The target is the calponin-homology (CH) domain of mouse Protein Hook homolog 3.

Target sequence: VELCESLLTWIQTFNVDAPCQTAEDLTNGVVMSQVLQKIDPVYFDDNWLNRIKTEVGDNWRLKISNLKKILKGILDYNHEILGQQINDFTLPDVNLIGEHSDAAELGRMLQLILGCA

Starting binder sequence: SYKYILQRQDKMLYEILDKLKKIAASGDKKKAAKADKLVDAAFAYAHDDDFVKFLKEFDKVEAIKNSL

Every structure and outcome here is a computed view of the interface, and none is a laboratory measurement.

The first variant carries D40W, and predicted affinity falls sharply. In the starting design, which serves as the parent, Asp40 on the binder's second helix forms a salt bridge with target Arg61. With tryptophan there, the binder cannot be placed reliably on the target. Lost charge and added bulk are both plausible causes.

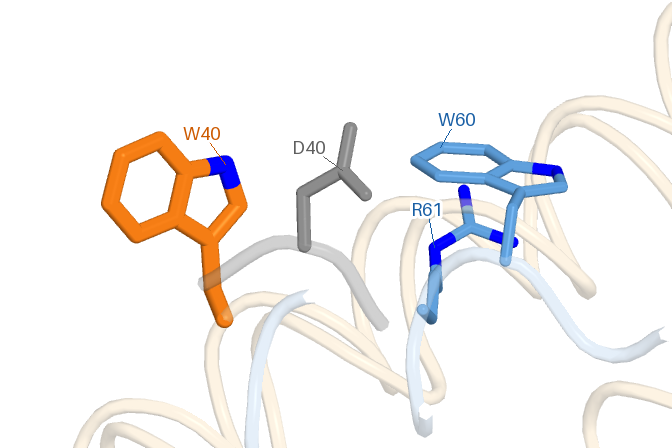
D40W is overlaid on the parent's pose near target Trp60 and Arg61, with the old side chain gray, the new one orange and target residues blue. In every panel, a dashed line is a polar contact in that particular model; some don't hold up in repeat predictions, and the text doesn't count them.

Combining L6G, D10E and Y14F in the first helix brings a large fall in predicted affinity. In the parent, Leu6 rests against target Arg51, Asp10 pairs with target Arg51 and Lys53, and Tyr14 touches target Glu55 and Leu62 while hydrogen bonding to the Glu55 backbone. The variant, which has no dependable binding mode, removes a nonpolar side chain, lengthens an acid and deletes a hydroxyl. Their effects cannot be separated.

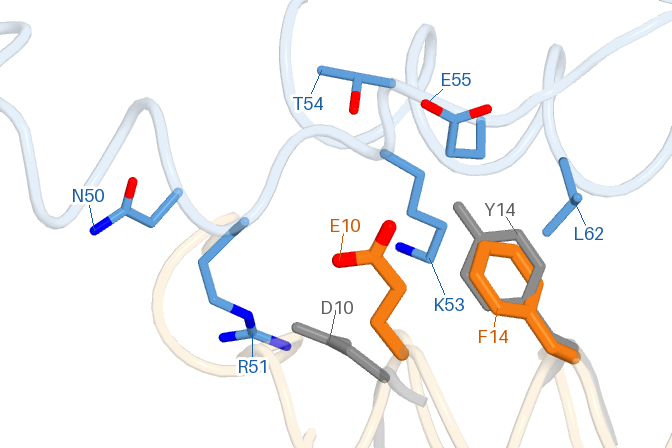
Y14F and D10E are overlaid on the parent's pose beside target Arg51, Lys53, Glu55 and Leu62.

With H47W, predicted affinity drops steeply. His47 in the parent's second helix lies against target Lys68, whereas the variant's position on the target is uncertain. The fused rings of tryptophan may be too large for this site.

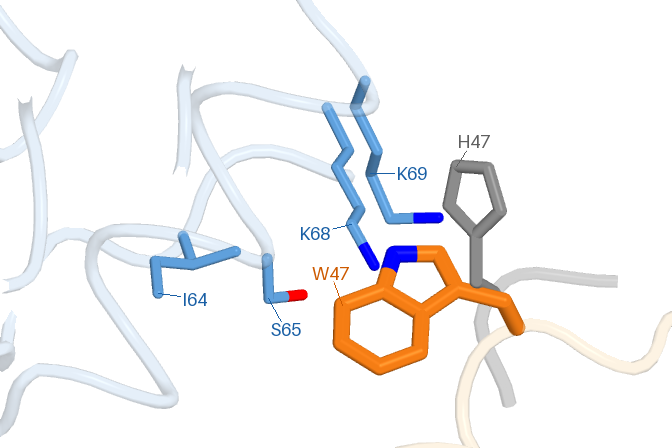
H47W is superimposed on the parent's pose near target Ser65, Lys68 and Lys69.

H47Y also leaves predicted affinity far below the parent's. Tyrosine lies against target Lys68 just as histidine does, so the contacts do not explain the loss.

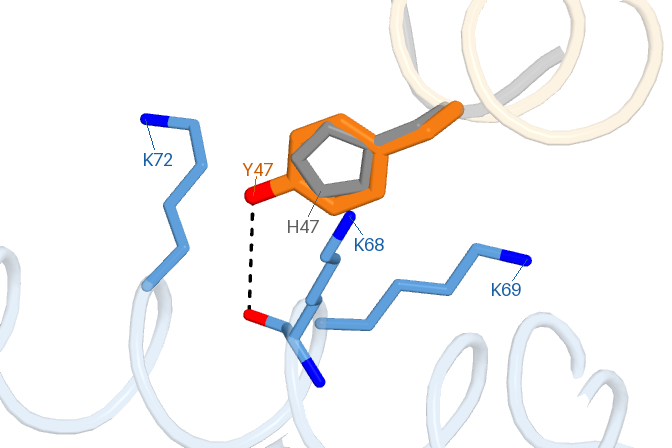
H47Y is shown with target Lys68, Lys69 and Lys72.

The substitution D36Y lowers predicted affinity greatly. Asp36, one helical turn from Asp40, shares its salt-bridge partner, target Arg61. The variant yields no trustworthy complex, which suggests that a neutral aromatic ring cannot stand in for the carboxylate.

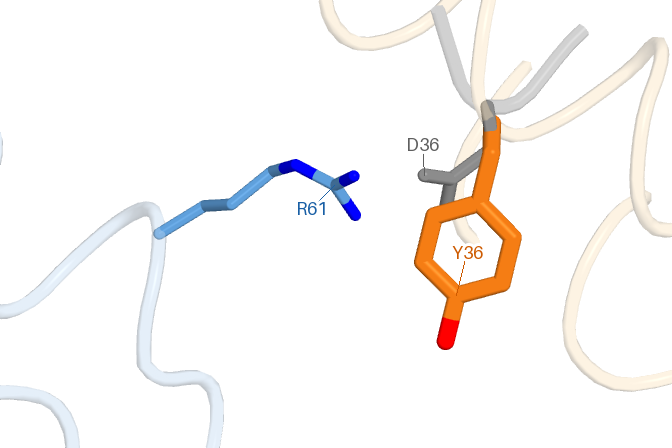
D36Y is laid onto the parent's pose next to target Arg61.

For D40E, the fall in predicted affinity is again large. Glutamate keeps the charge that Asp40 offers to target Arg61, yet the binding mode becomes uncertain. Salt bridges depend on geometry as well as charge, and an extra methylene may carry the carboxylate out of position.

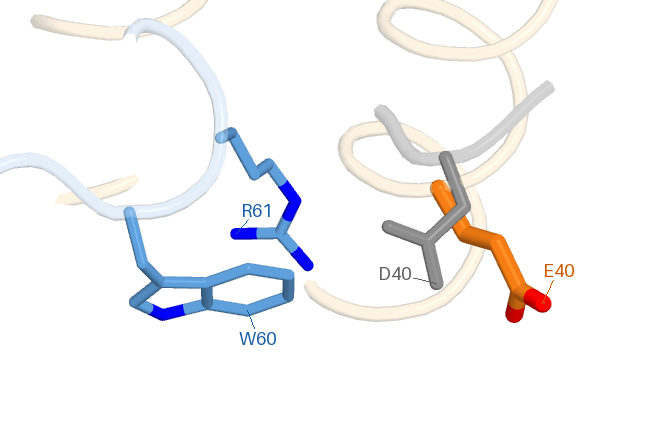
D40E appears on the parent's pose with target Trp60 and Arg61.

When D36F, V39S and F43W are made together, predicted affinity falls heavily. In the parent these residues converge on target Arg61: Asp36 pairs with its charge, Val39 leans on it, and Phe43 covers it along with target Leu62 and Ser65. The variant has no reliable placement, and the loss cannot be assigned to any one substitution, although D36Y shows that replacing the acid can be costly by itself.

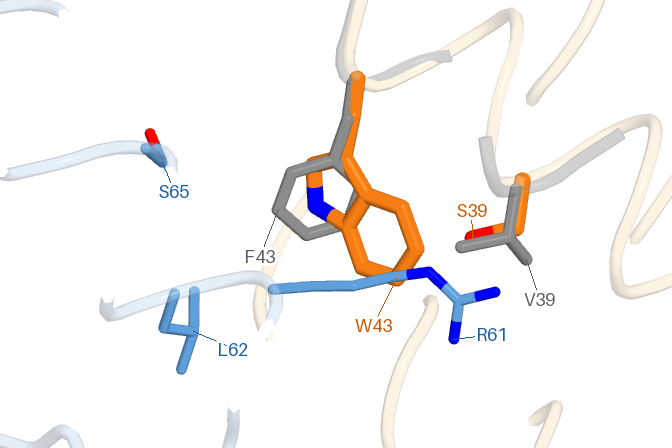
F43W and V39S are overlaid on the parent's pose by target Arg61, Leu62 and Ser65.

With H47F, predicted affinity rises. Where histidine touches only target Lys68, phenylalanine also reaches Lys69 and Lys72. Lysine carries its charge at the end of a hydrocarbon chain, and a nonpolar ring can lie along that chain. Since tyrosine and tryptophan both fare badly here, the site appears to prefer a compact ring with no polar group. This variant becomes the parent.

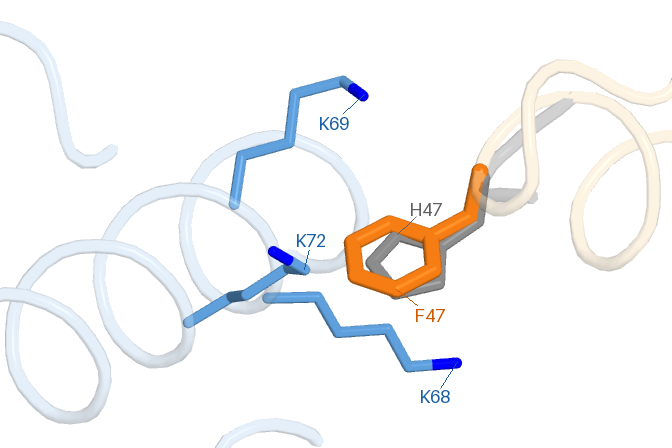
H47F is shown with target Lys68, Lys69 and Lys72.

On this new background, D40Q causes a steep fall in predicted affinity. A neutral amide cannot reproduce the salt bridge from Asp40 to target Arg61, and no convincing complex emerges. Taken with D40W and D40E, this suggests that both the charge and the short reach of aspartate matter.

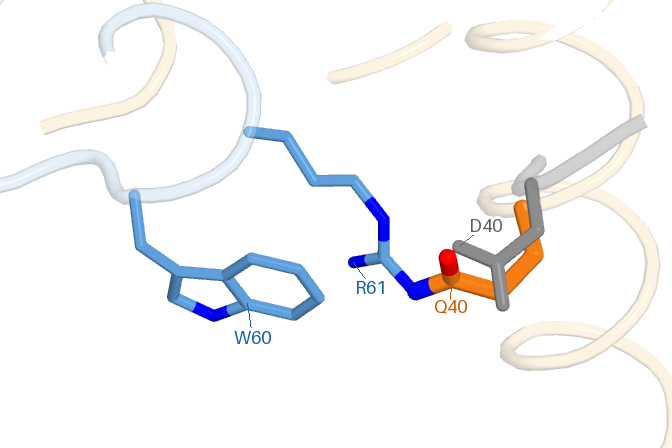
D40Q is superimposed on the parent's pose near target Trp60 and Arg61.

L13E raises predicted affinity. Leu13, in the binder's first helix, rests against target Lys53. Glutamate preserves that contact and adds a salt bridge to the same lysine, so the gain probably comes from engaging both its hydrocarbon chain and its charged tip. The parent now carries H47F and L13E.

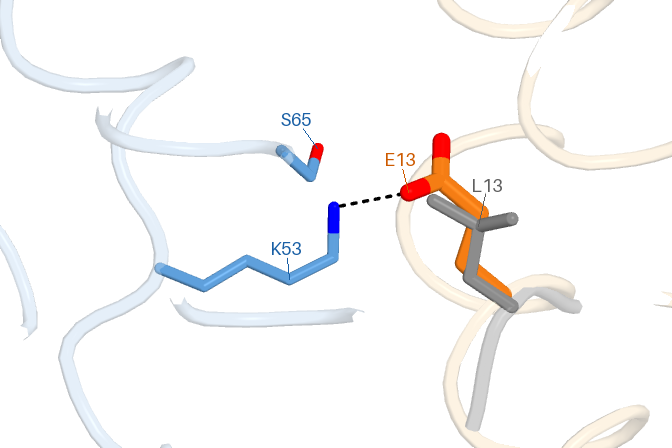
L13E is shown with target Lys53 and Ser65.

The D36K variant shows a severe drop in predicted affinity. In the parent, Asp36 holds target Arg61 through a salt bridge and a backbone hydrogen bond. With lysine, the binder's position is unresolved. Repulsion between like charges may contribute, but the earlier tyrosine result points to loss of the acid as the common cause.

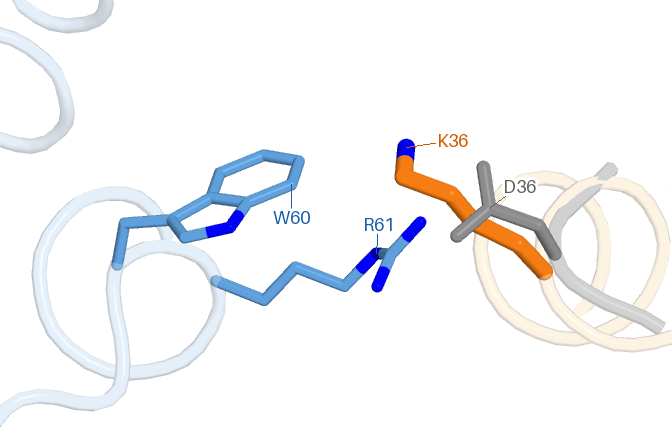
D36K is laid onto the parent's pose beside target Trp60 and Arg61.

Together, D10P, Y14R and F43L send predicted affinity far down. The parent uses Asp10 for salt bridges to target Arg51 and Lys53, Tyr14 against target Lys53, Glu55 and Leu62, and Phe43 against target Arg61, Leu62 and Ser65. The variant's contacts cannot be established. Proline may distort the helix, arginine brings positive charge to a basic surface, and leucine covers less area than phenylalanine; any of these could contribute.

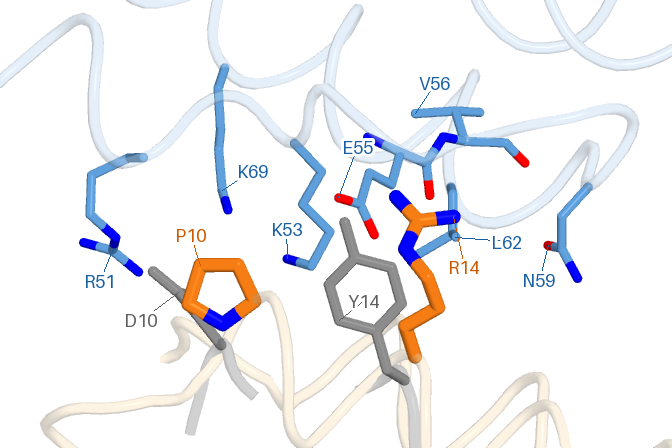
Y14R and D10P appear on the parent's pose with target Arg51, Lys53, Glu55 and Leu62.

When K11Q, A44E and L55K are made together, predicted affinity rises. These positions lie in the first, second and third helices respectively, and none touches the target consistently before or after, so contacts do not account for the gain. An effect on the binder's fold or charge distribution is possible, but no single substitution can be credited. All three pass into the parent.

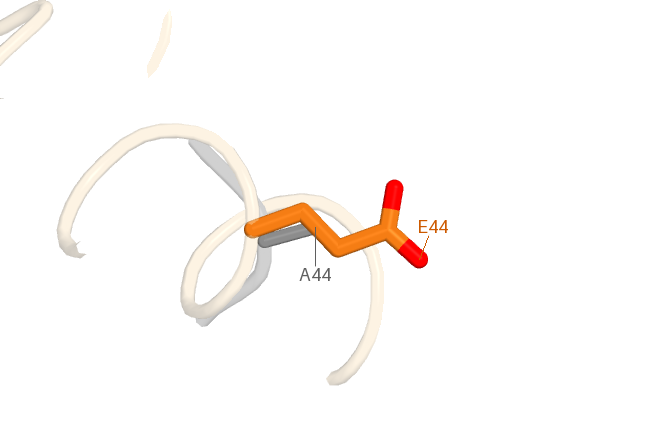
A44E is shown with no target residue close enough to be drawn.

L17W lowers predicted affinity sharply. Leu17 in the first helix sits against target Arg61 and Leu62. Tryptophan keeps the Arg61 contact but exchanges Leu62 for target Asn59, while binder Phe43 loses touch with target Ser65. The larger side chain seems to disturb the fit beyond its own position.

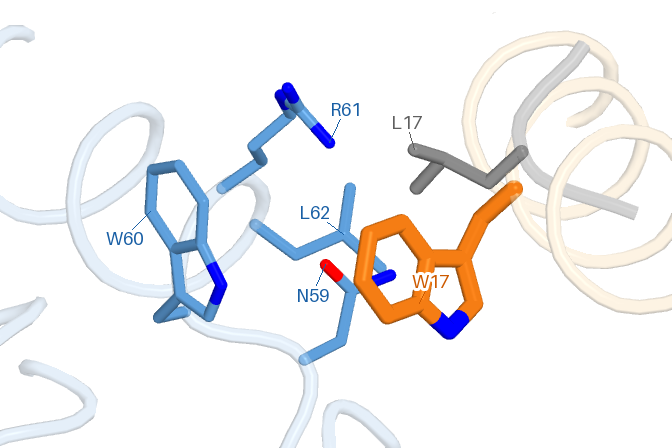
L17W is shown with target Asn59, Trp60, Arg61 and Leu62.

After V39I, predicted affinity is essentially unchanged. Valine and isoleucine both lean on target Arg61, and the extra carbon appears to be tolerated without adding anything useful. The parent keeps Val39.

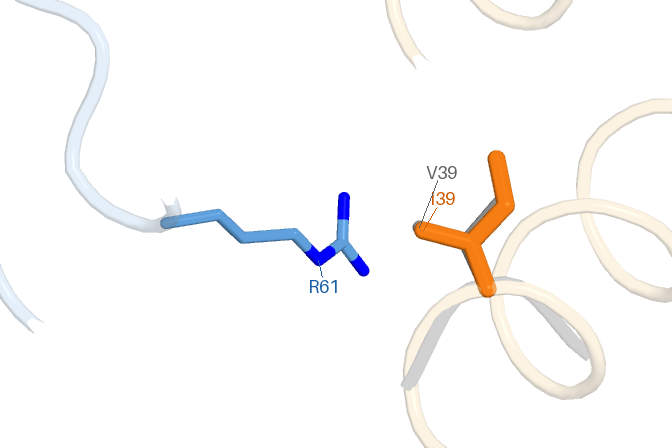
V39I is shown beside target Arg61.

A variant with K3N, L17D and F47Y shows a large fall in predicted affinity. Asn3 lacks the glancing contact of Lys3 with target Asn47. Asp17 hydrogen bonds to target Asn59 in place of leucine's packing against Arg61 and Leu62. Tyr47 touches target Ser65 and Lys68 but no longer Lys69 or Lys72, and binder Glu13 gains a hydrogen bond to target Ser65. The new polar contacts apparently do not repay the lost packing, though each substitution's share is unknown. The parent is retained.

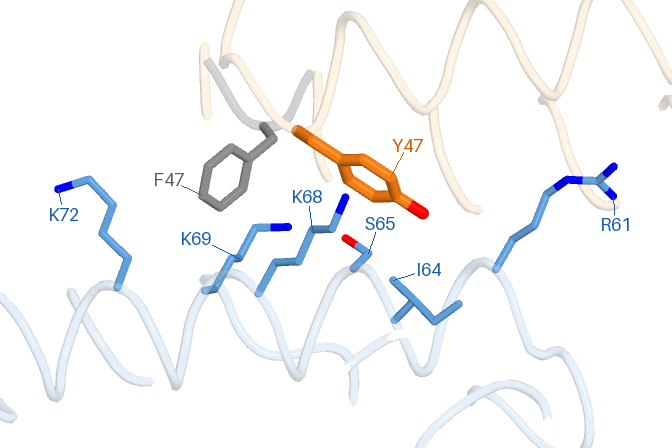
F47Y is shown with target Ser65, Lys68, Lys69 and Lys72.

The best design overall carries K11Q, L13E, A44E, H47F and L55K. Its interface is modelled with confidence, and its predicted affinity is far above that of the starting design.

Final binder sequence: SYKYILQRQDQMEYEILDKLKKIAASGDKKKAAKADKLVDAAFEYAFDDDFVKFKKEFDKVEAIKNSL

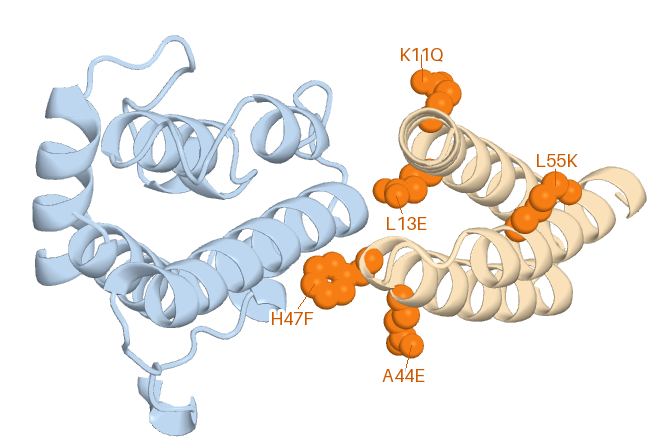
The final complex is shown with the target pale blue, the binder pale orange and the side chains that differ from the start as orange spheres.

Against this target, the predictions favor a binder that meets arginines and lysines with well-placed acids and close nonpolar packing. On the second helix, Asp36 and Asp40 pair with target Arg61, and at position 40 even glutamate is a poor replacement. Asp10 pairs with target Arg51 and Lys53, Glu13 with Lys53, and the binder's loop residue Asp49, which is never varied, with Arg51.

The favored packing residues are leucine at 17, valine or isoleucine at 39, and phenylalanine at 47, where the ring lies against target Lys68, Lys69 and Lys72. Binder Leu6, Tyr14 and Phe43 complete the modelled interface, although they are changed only in combinations and their individual importance is uncertain. The predictions argue against removing or reversing the negative charges around target Arg61, lengthening the acid at 40, placing tryptophan at 17 or 47, and adding a hydroxyl to the ring at 47.